The target was an MmcQ/YjbR family DNA-binding protein from Alphaproteobacteria.

Target sequence: MTWDEVVALALALPGATRGTSYGRDAVLVRGKMFVVTGKEPDHIVLRAGLDEVEMLIATDPGCFYQTPHYVGWPAVLARLAAADPERIAVLLERAWAGHASAAQRKARGL

Starting minibinder, 87 residues: NNYSPAEKEEYDKLARELIKELREELKGFSPREQYEILLELKKFLIENKEALSSIPPDTLFGLFMGIVFMAEEAEEEIEKEEEKENQ

In silico complex, binder last:
């Protein structure tokens, strides 16, 4: 999976726009990043609740991780080379929904 | 959590300006020094999270991410310098 494929999935969500967040390529909704490029090539940072972060790392540690920088924060890193696009699409929608308006969520059927 | 959309946007703008100023201030330091300063700032945010509860949660998240991104960039520069020394 590539960053451009992640962006394409993210931009399908209502009100999502491509931009930057603190110097990194990102997708935002209402000015809030929900996915951003990672330090490593073909790695990403996804906003996710702390329980979801722990679940993702426990169930698919080949794809999902945190570095010491992120421990205790609601964000998970993913290796796109090991990523399942269908799973990434679900996670993108969850991250987006946490920052979308009620109208945007309703337009998506949420 | 009682912030209007306009108040939240003002906080986000101030956070972006703070990170921009921090980037400029750190340019005079080596990558190792930048990294150490950024880790201390991150530690400050973590240790004072409850005292900073007056800041909108999304603004605080953005500040944290800005500091982490800068620390990761400094780490990359340290690694490049170490690779040159080993050649």
């Amino acid at each position: 999976m590539t960053w451009d494929e992640v962006v394409a999935l993210a931009l399908a969500l209502p009100g999502a726009t491509r931009g930057t967040s603190y110097g990194r390529d990102a997708v935002l909704v209402r000015g809030k990043m929900f996915v951003v490029t990672g330090k490593e090539p073909d790695h990403i940072v996804l906003r996710a609740g702390l329980d979801e972060v722990e679940m993702l790392i426990a169930t698919d540690p080949g794809c999902f991780y945190q570095t010491p920088h992120y421990v205790g924060w609601p964000a998970v890193l993913a290796r796109l080379a090991a990523a399942d696009p269908e799973r990434i699409a679900v996670l993108l929608e969850r991250a987006w929904a946490g920052h979308a308006s009620a109208a945007q969520r309703k337009a998506r059927g949420l | 959590n009682n912030y209007s959309p306009a108040e939240k946007e003002e906080y986000d703008k101030l956070a972006r300006e703070l990170i921009k100023e921090l980037r400029e201030e750190l340019k005079g330091f080596s990558p190792r020094e930048q990294y150490e300063i950024l880790l201390e700032l991150k530690k400050f945010l973590i240790e004072n999270k409850e005292a900073l509860s007056s800041i909108p949660p999304d603004t605080l998240f953005g500040l944290f991410m800005g500091i982490v991104f800068m620390a990761e960039e400094a780490e990359e520069e340290i690694e490049k310098e170490e690779e040159k020394e080993n050649q």

The site on the target combined aromatic side chains (Y22, H69, Y70, W73) with basic ones (R24, R30, K32, K39, R47). The binder met it mainly through helix 3, supported by helices 1 and 2. Each variant was compared with the template, the best design up to that point. All structures and binding effects here were computed, and would need experiments to confirm them.

## Variant 1: positions 12 and 72

Changing D to W at position 12 and E to N at position 72 weakened predicted affinity. The acids, in helices 1 and 3, had formed salt bridges with target K32 and R24 respectively. Without them the binder docked differently, with its W12 against target P68 and H69. Lost charge pairing was a plausible cause.

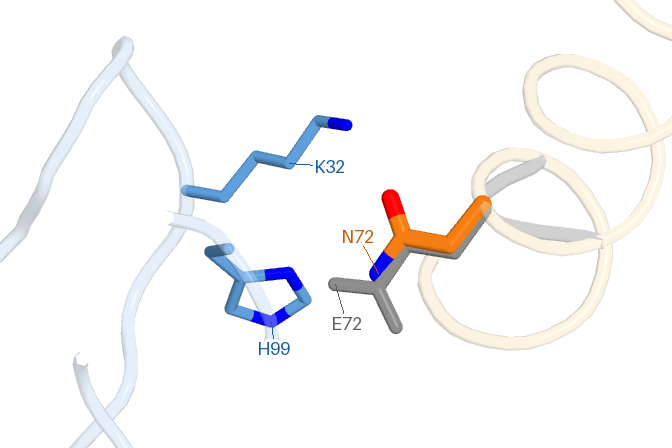
E (gray) to N (orange) at position 72, with target K32 and H99 (blue) and the old binder overlaid on the new pose. These views use one predicted model apiece and draw its polar contacts as dashes; a bond that most other predictions lack is treated as absent in the text.

## Variant 2: position 61

The binder with F to L at position 61 was expected to bind far less avidly than the template. This helix 3 ring had nestled among target R47, W73, P74 and A75, whereas leucine lay against target R24 in another pose. The smaller side chain probably could not fill that pocket.

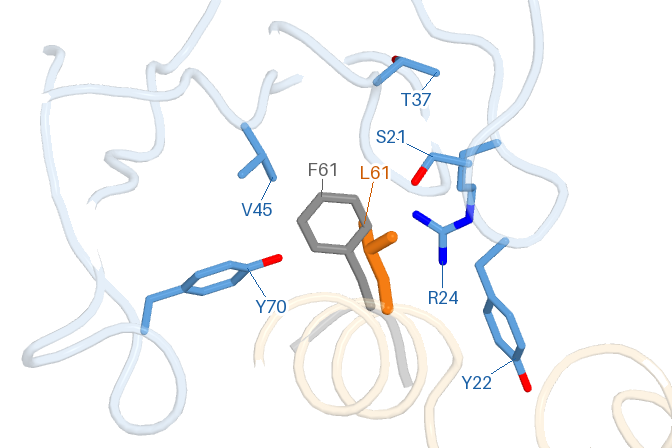
F to L at position 61, overlaid on the new pose near target Y22, R24 and Y70.

## Variant 3: position 72

With E to S at position 72, computed affinity fell. Glutamate had paired with target R24 and leaned on target K39. Serine, short and neutral, presumably could do neither, and it hydrogen-bonded to target R47 as the binder repositioned.

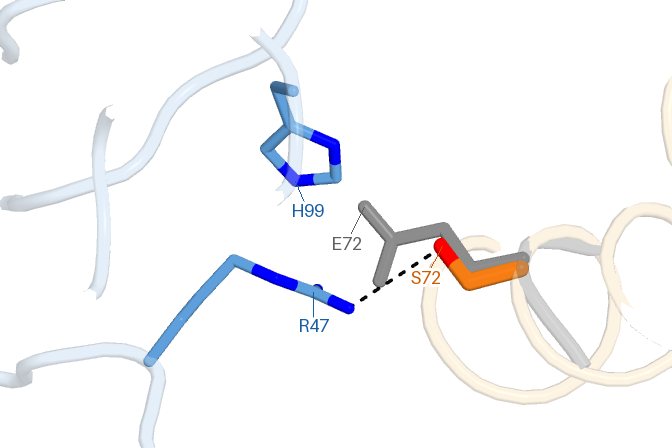
E to S at position 72, overlaid on the new pose near target R47 and H99.

## Variant 4: positions 12 and 35

D to E at position 12 with Y to N at position 35 was predicted to preserve affinity, and the template was kept. The first change gave up the salt bridge to target K32, and the second, in helix 2, gave up contact with target H69. Neither interaction seemed essential.

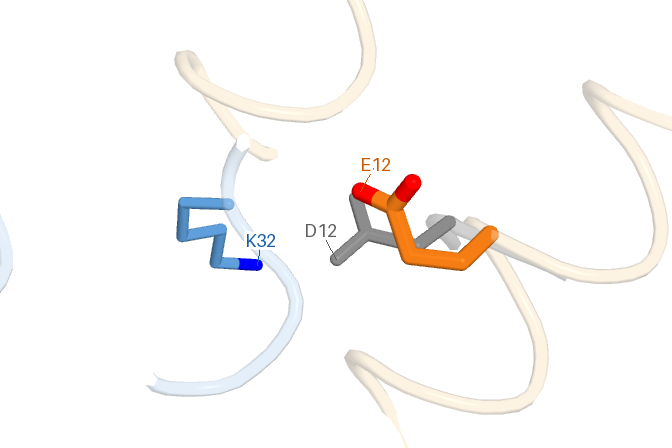
D to E at position 12, with target K32.

## Variant 5: positions 62, 64 and 65

Together, G to F at position 62, F to L at position 64 and M to Y at position 65 badly hurt predicted binding. In helix 3, G62 had grazed target Y22, F64 had rested on target Y70 and W73, and M65 had touched target M33, V45 and Y70. The variant could not be placed reliably, so crowding was only a guess.

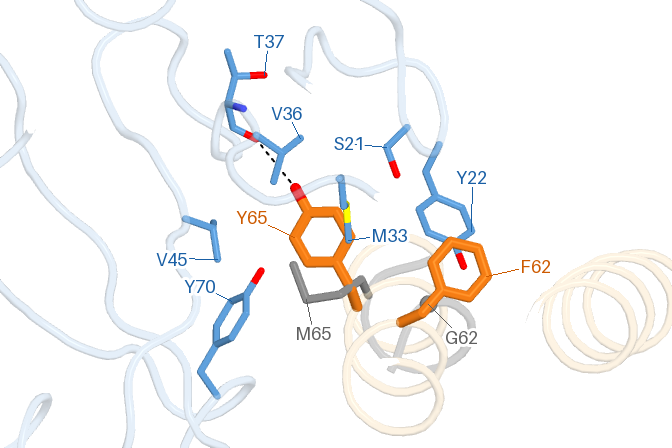
M to Y at position 65 and G to F at position 62, with target Y22, M33 and Y70.

## Variant 6: position 64

Changing F to E at position 64 greatly weakened predicted affinity. No trustworthy pose emerged. A carboxylate, costly to bury, was probably a poor substitute for a ring against target Y70 and W73.

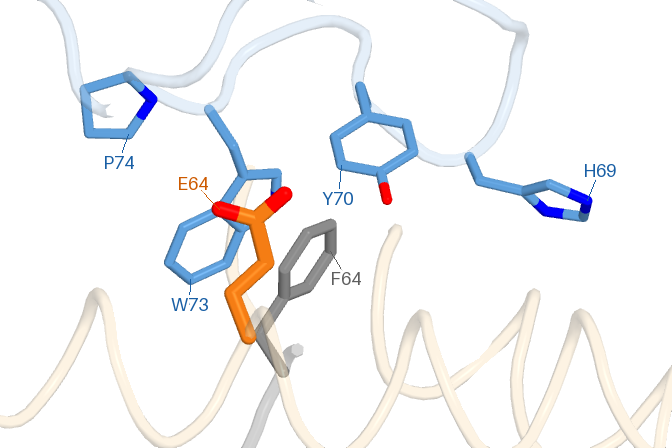
F to E at position 64, with target Y70 and W73.

## Variant 7: position 65

The binder with M to W at position 65 was expected to bind less avidly than the template. Tryptophan kept methionine's partners and added target Y22, V36 and A75. The contacts alone did not explain the loss, though the bulky ring may have strained the fit.

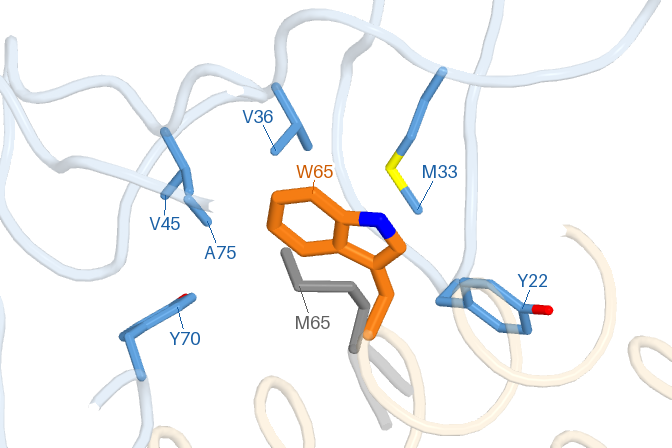
M to W at position 65, among target Y22, M33, V36, V45, Y70 and A75.

## Variant 8: position 8

With K to E at position 8, computed affinity rose, and this variant became the template. The helix 1 lysine had made no lasting contact, while glutamate formed salt bridges with target R30 and K32. Reversing the charge likely turned repulsion into attraction.

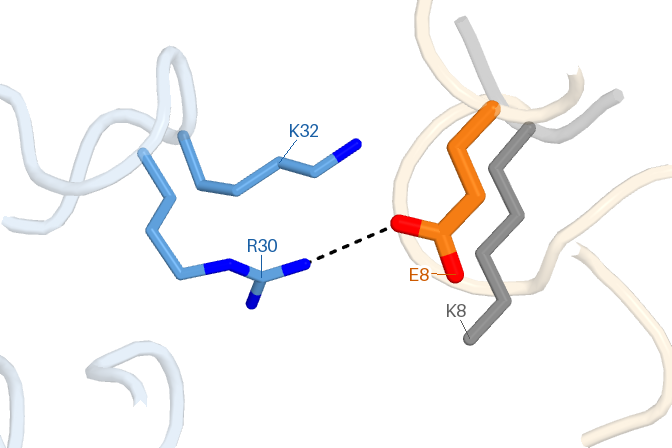
K to E at position 8, with target R30 and K32.

## Variant 9: position 62

G to K at position 62 was predicted to lower affinity. Glycine had sat close to target Y22, but lysine lay against target H69 and Y70 in a rearranged complex. The original pose may have lacked room for a long, charged side chain.

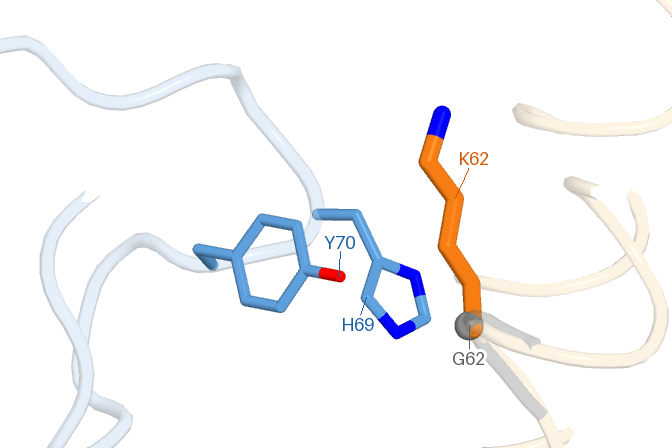
G to K at position 62, overlaid on the new pose near target H69 and Y70.

## Variant 10: positions 12, 19 and 23

Combining D to S at position 12, I to Y at position 19 and R to F at position 23 severely hurt modelled binding. Helix 1 lost its D12 bridge to target K32, and the pose changed. Binder I19 had contacted target Y22 and binder R23 had hydrogen-bonded to that tyrosine's backbone, but neither replacement engaged the target. The individual costs could not be separated.

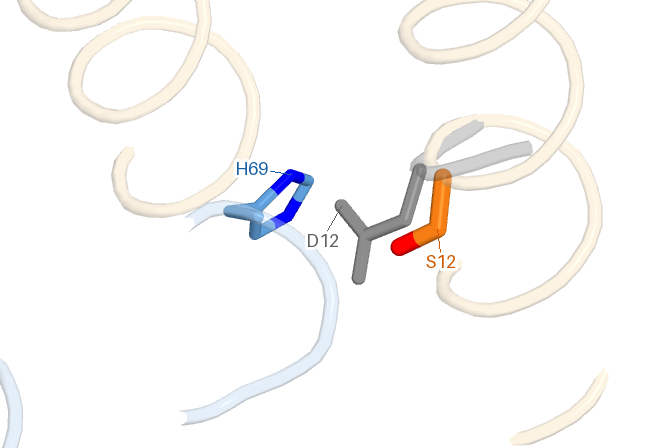
D to S at position 12, overlaid on the new pose near target H69.

## Variant 11: positions 16 and 42

Changing R to F at position 16 and K to H at position 42 sharply weakened predicted affinity. Binder R16 had lain against target Y22, and K42 in helix 2 had hydrogen-bonded to target H69. In the new pose, phenylalanine met target P68 and histidine bonded to target Y22. Histidine may have lacked the reach for lysine's old role.

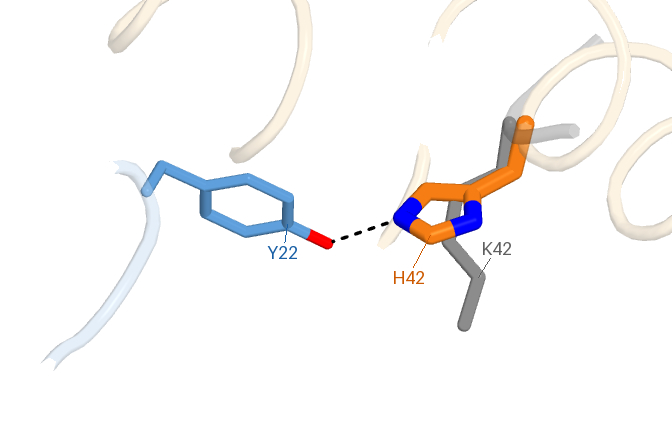
K to H at position 42, overlaid on the new pose near target Y22.

## Variant 12: positions 63, 71 and 72

The binder with L to F at position 63, A to K at position 71 and E to D at position 72 was expected to bind far less avidly. The first two positions were marginal to the interface before and after. The binder shifted, and its acid paired with target R47 instead of R24.

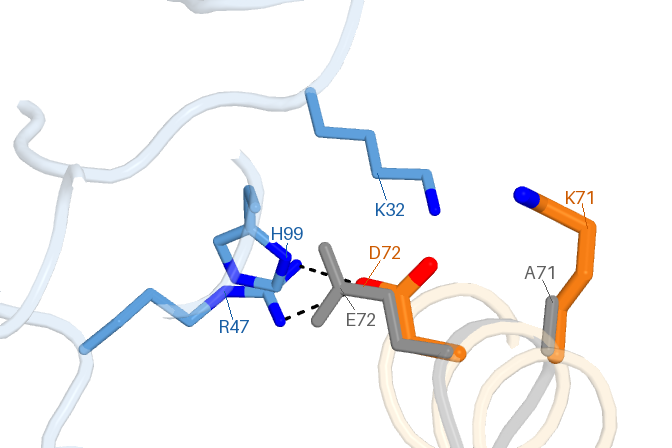
E to D at position 72 and A to K at position 71, overlaid on the new pose near target K32, R47 and H99.

## Variant 13: position 72

With E to D at position 72 alone, computed affinity fell. Aspartate still reached target R24 and K39, but hydrogen bonds from binder R23 to target Y22 and binder K42 to target H69 were lost. Keeping the salt bridge with a shorter acid may have pulled other contacts out of line.

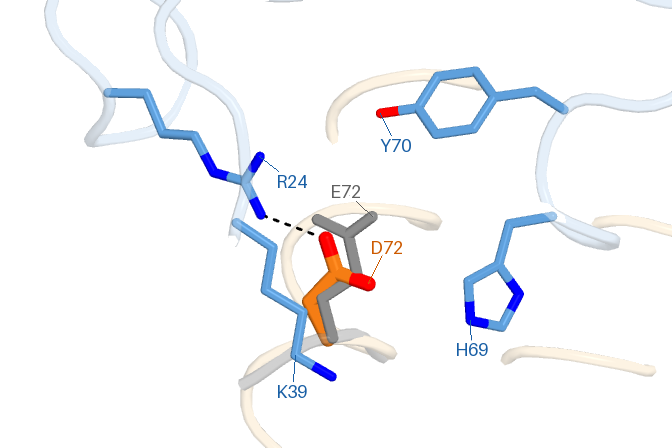
E to D at position 72, with target R24 and K39.

## Variant 14: positions 8, 12 and 61

E to M at position 8, D to E at position 12 and F to I at position 61 were jointly predicted to lower affinity. Both helix 1 positions lost their salt bridges in the target's R30 and K32 patch. Isoleucine stayed in the phenylalanine's pocket but missed target A75. Either loss could have contributed.

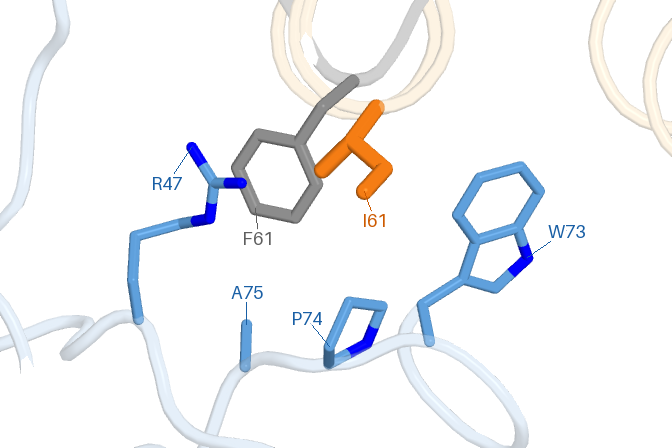
F to I at position 61, with target R47, W73, P74 and A75.

## Variant 15: positions 36 and 64

E to K at position 36 with F to Y at position 64 helped predicted binding, and both changes entered the template. Tyrosine kept a ring against target W73 and added a hydrogen bond to the backbone of target H69, though a few contacts lapsed elsewhere, including binder E8's bridge to target R30. Position 36, in helix 2, made no stable contact either way. Tyrosine was thus the likelier contributor, but was not tested alone.

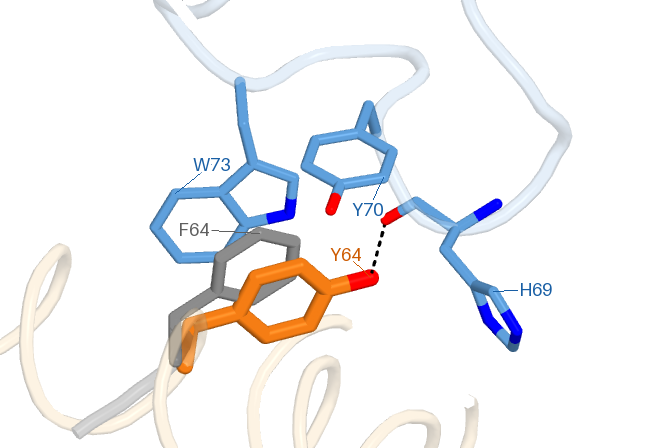
F to Y at position 64, with target H69, Y70 and W73.

## Variant 16: position 19

Changing I to V at position 19 left predicted affinity about the same, and isoleucine stayed. Both side chains rested against target Y22, so the extra carbon apparently mattered little.

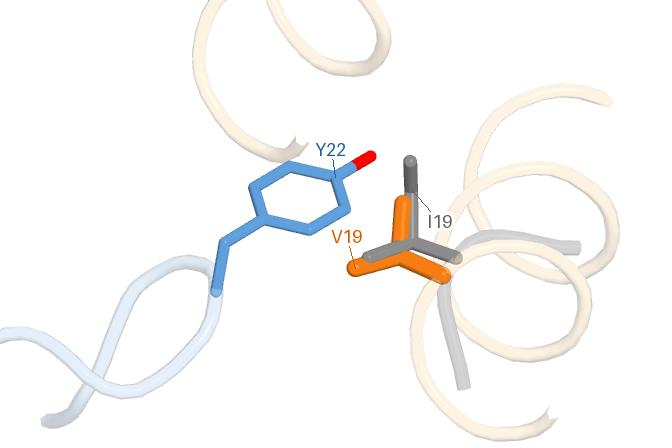
I to V at position 19, with target Y22.

## Variant 17: positions 46, 71 and 72

The binder with I to V at position 46, A to I at position 71 and E to R at position 72 was expected to bind much less avidly. The first two positions remained peripheral. Arginine lost glutamate's bridge to target R24 and hydrogen bond to target Y70, while binder E75 lost its bonds to target K39 and H69. Repulsion from this basic patch was the likeliest explanation.

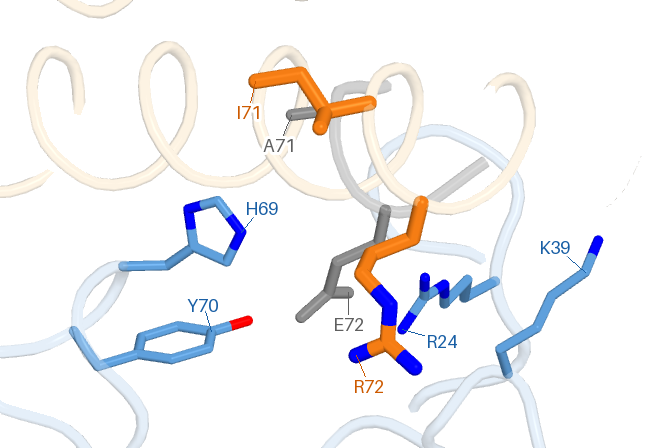
E to R at position 72 and A to I at position 71, with target R24, K39, H69 and Y70.

## Variant 18: positions 3, 16 and 65

With Y to F at position 3, R to E at position 16 and M to L at position 65, computed affinity rose, and all three were carried forward. Glutamate added a hydrogen bond to the backbone of target Y22, a residue that binder A15 now also touched. Leucine kept contact with target Y70 but not M33, and loop position 3 stayed outside the interface. No single change could be credited.

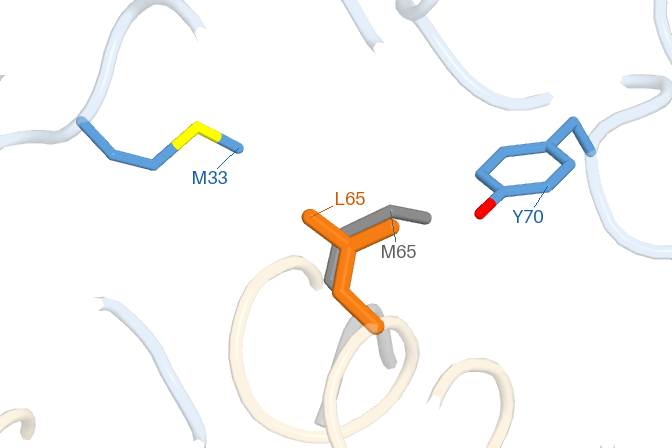
M to L at position 65, with target M33 and Y70.

## Variant 19: positions 69 and 75

F to Q at position 69 with E to D at position 75 greatly hurt predicted binding. The helix 3 phenylalanine had spanned target Y22, R24 and V36, of which glutamine retained only R24. Aspartate lost glutamate's bonds to target K39 and H69, probably for lack of reach.

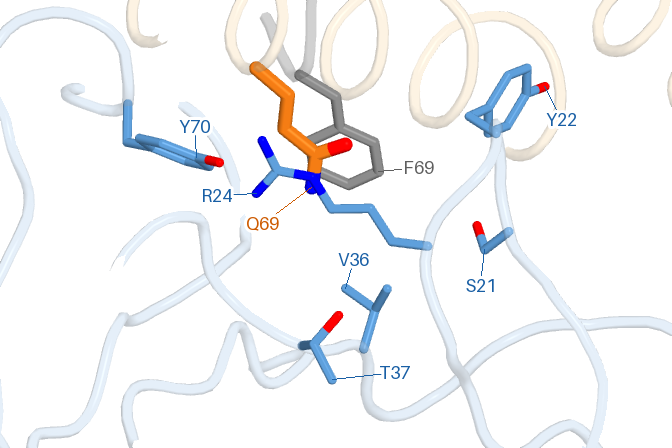
F to Q at position 69, with target Y22, R24 and V36.

## The resulting design

Variant 18, which included the changes from variants 8 and 15, was the best overall. It was predicted to bind far better than the start, through a confidently modelled interface.

Final sequence: NNFSPAEEEEYDKLAEELIKELREELKGFSPREQYKILLELKKFLIENKEALSSIPPDTLFGLYLGIVFMAEEAEEEIEKEEEKENQ

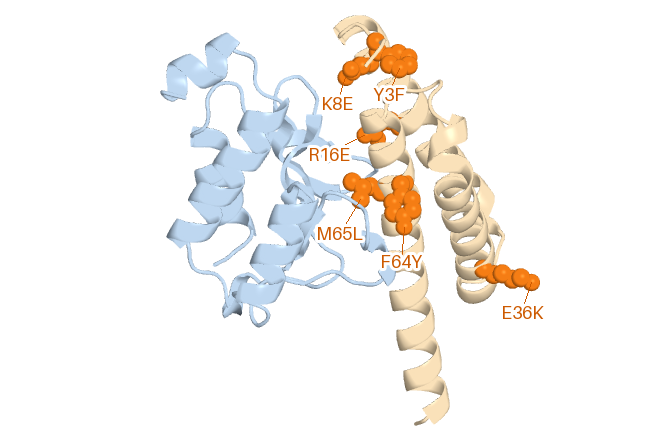
The final complex, with the target pale blue, the binder pale orange and side chains that differ from the start as orange spheres.

## What the target wanted

The predictions favored a hydrophobic core on binder helix 3: F61 in the pocket by target R47 and W73, Y64 against target H69 and W73, F69 across target Y22, R24 and V36, and a medium-sized nonpolar residue at position 65. Around it they favored acids facing the target's basic residues, with binder E8 at target K32, binder E72 at target R24 and binder E75 at target K39. Binder E16, R23 and a branched aliphatic residue at position 19 held target Y22, while binder K42 bonded to target H69.

They disfavored shortening, neutralizing or reversing the acid at binder position 72, removing the rings at positions 61 and 64, and adding bulk at positions 62 and 65, even where that bulk made more contacts.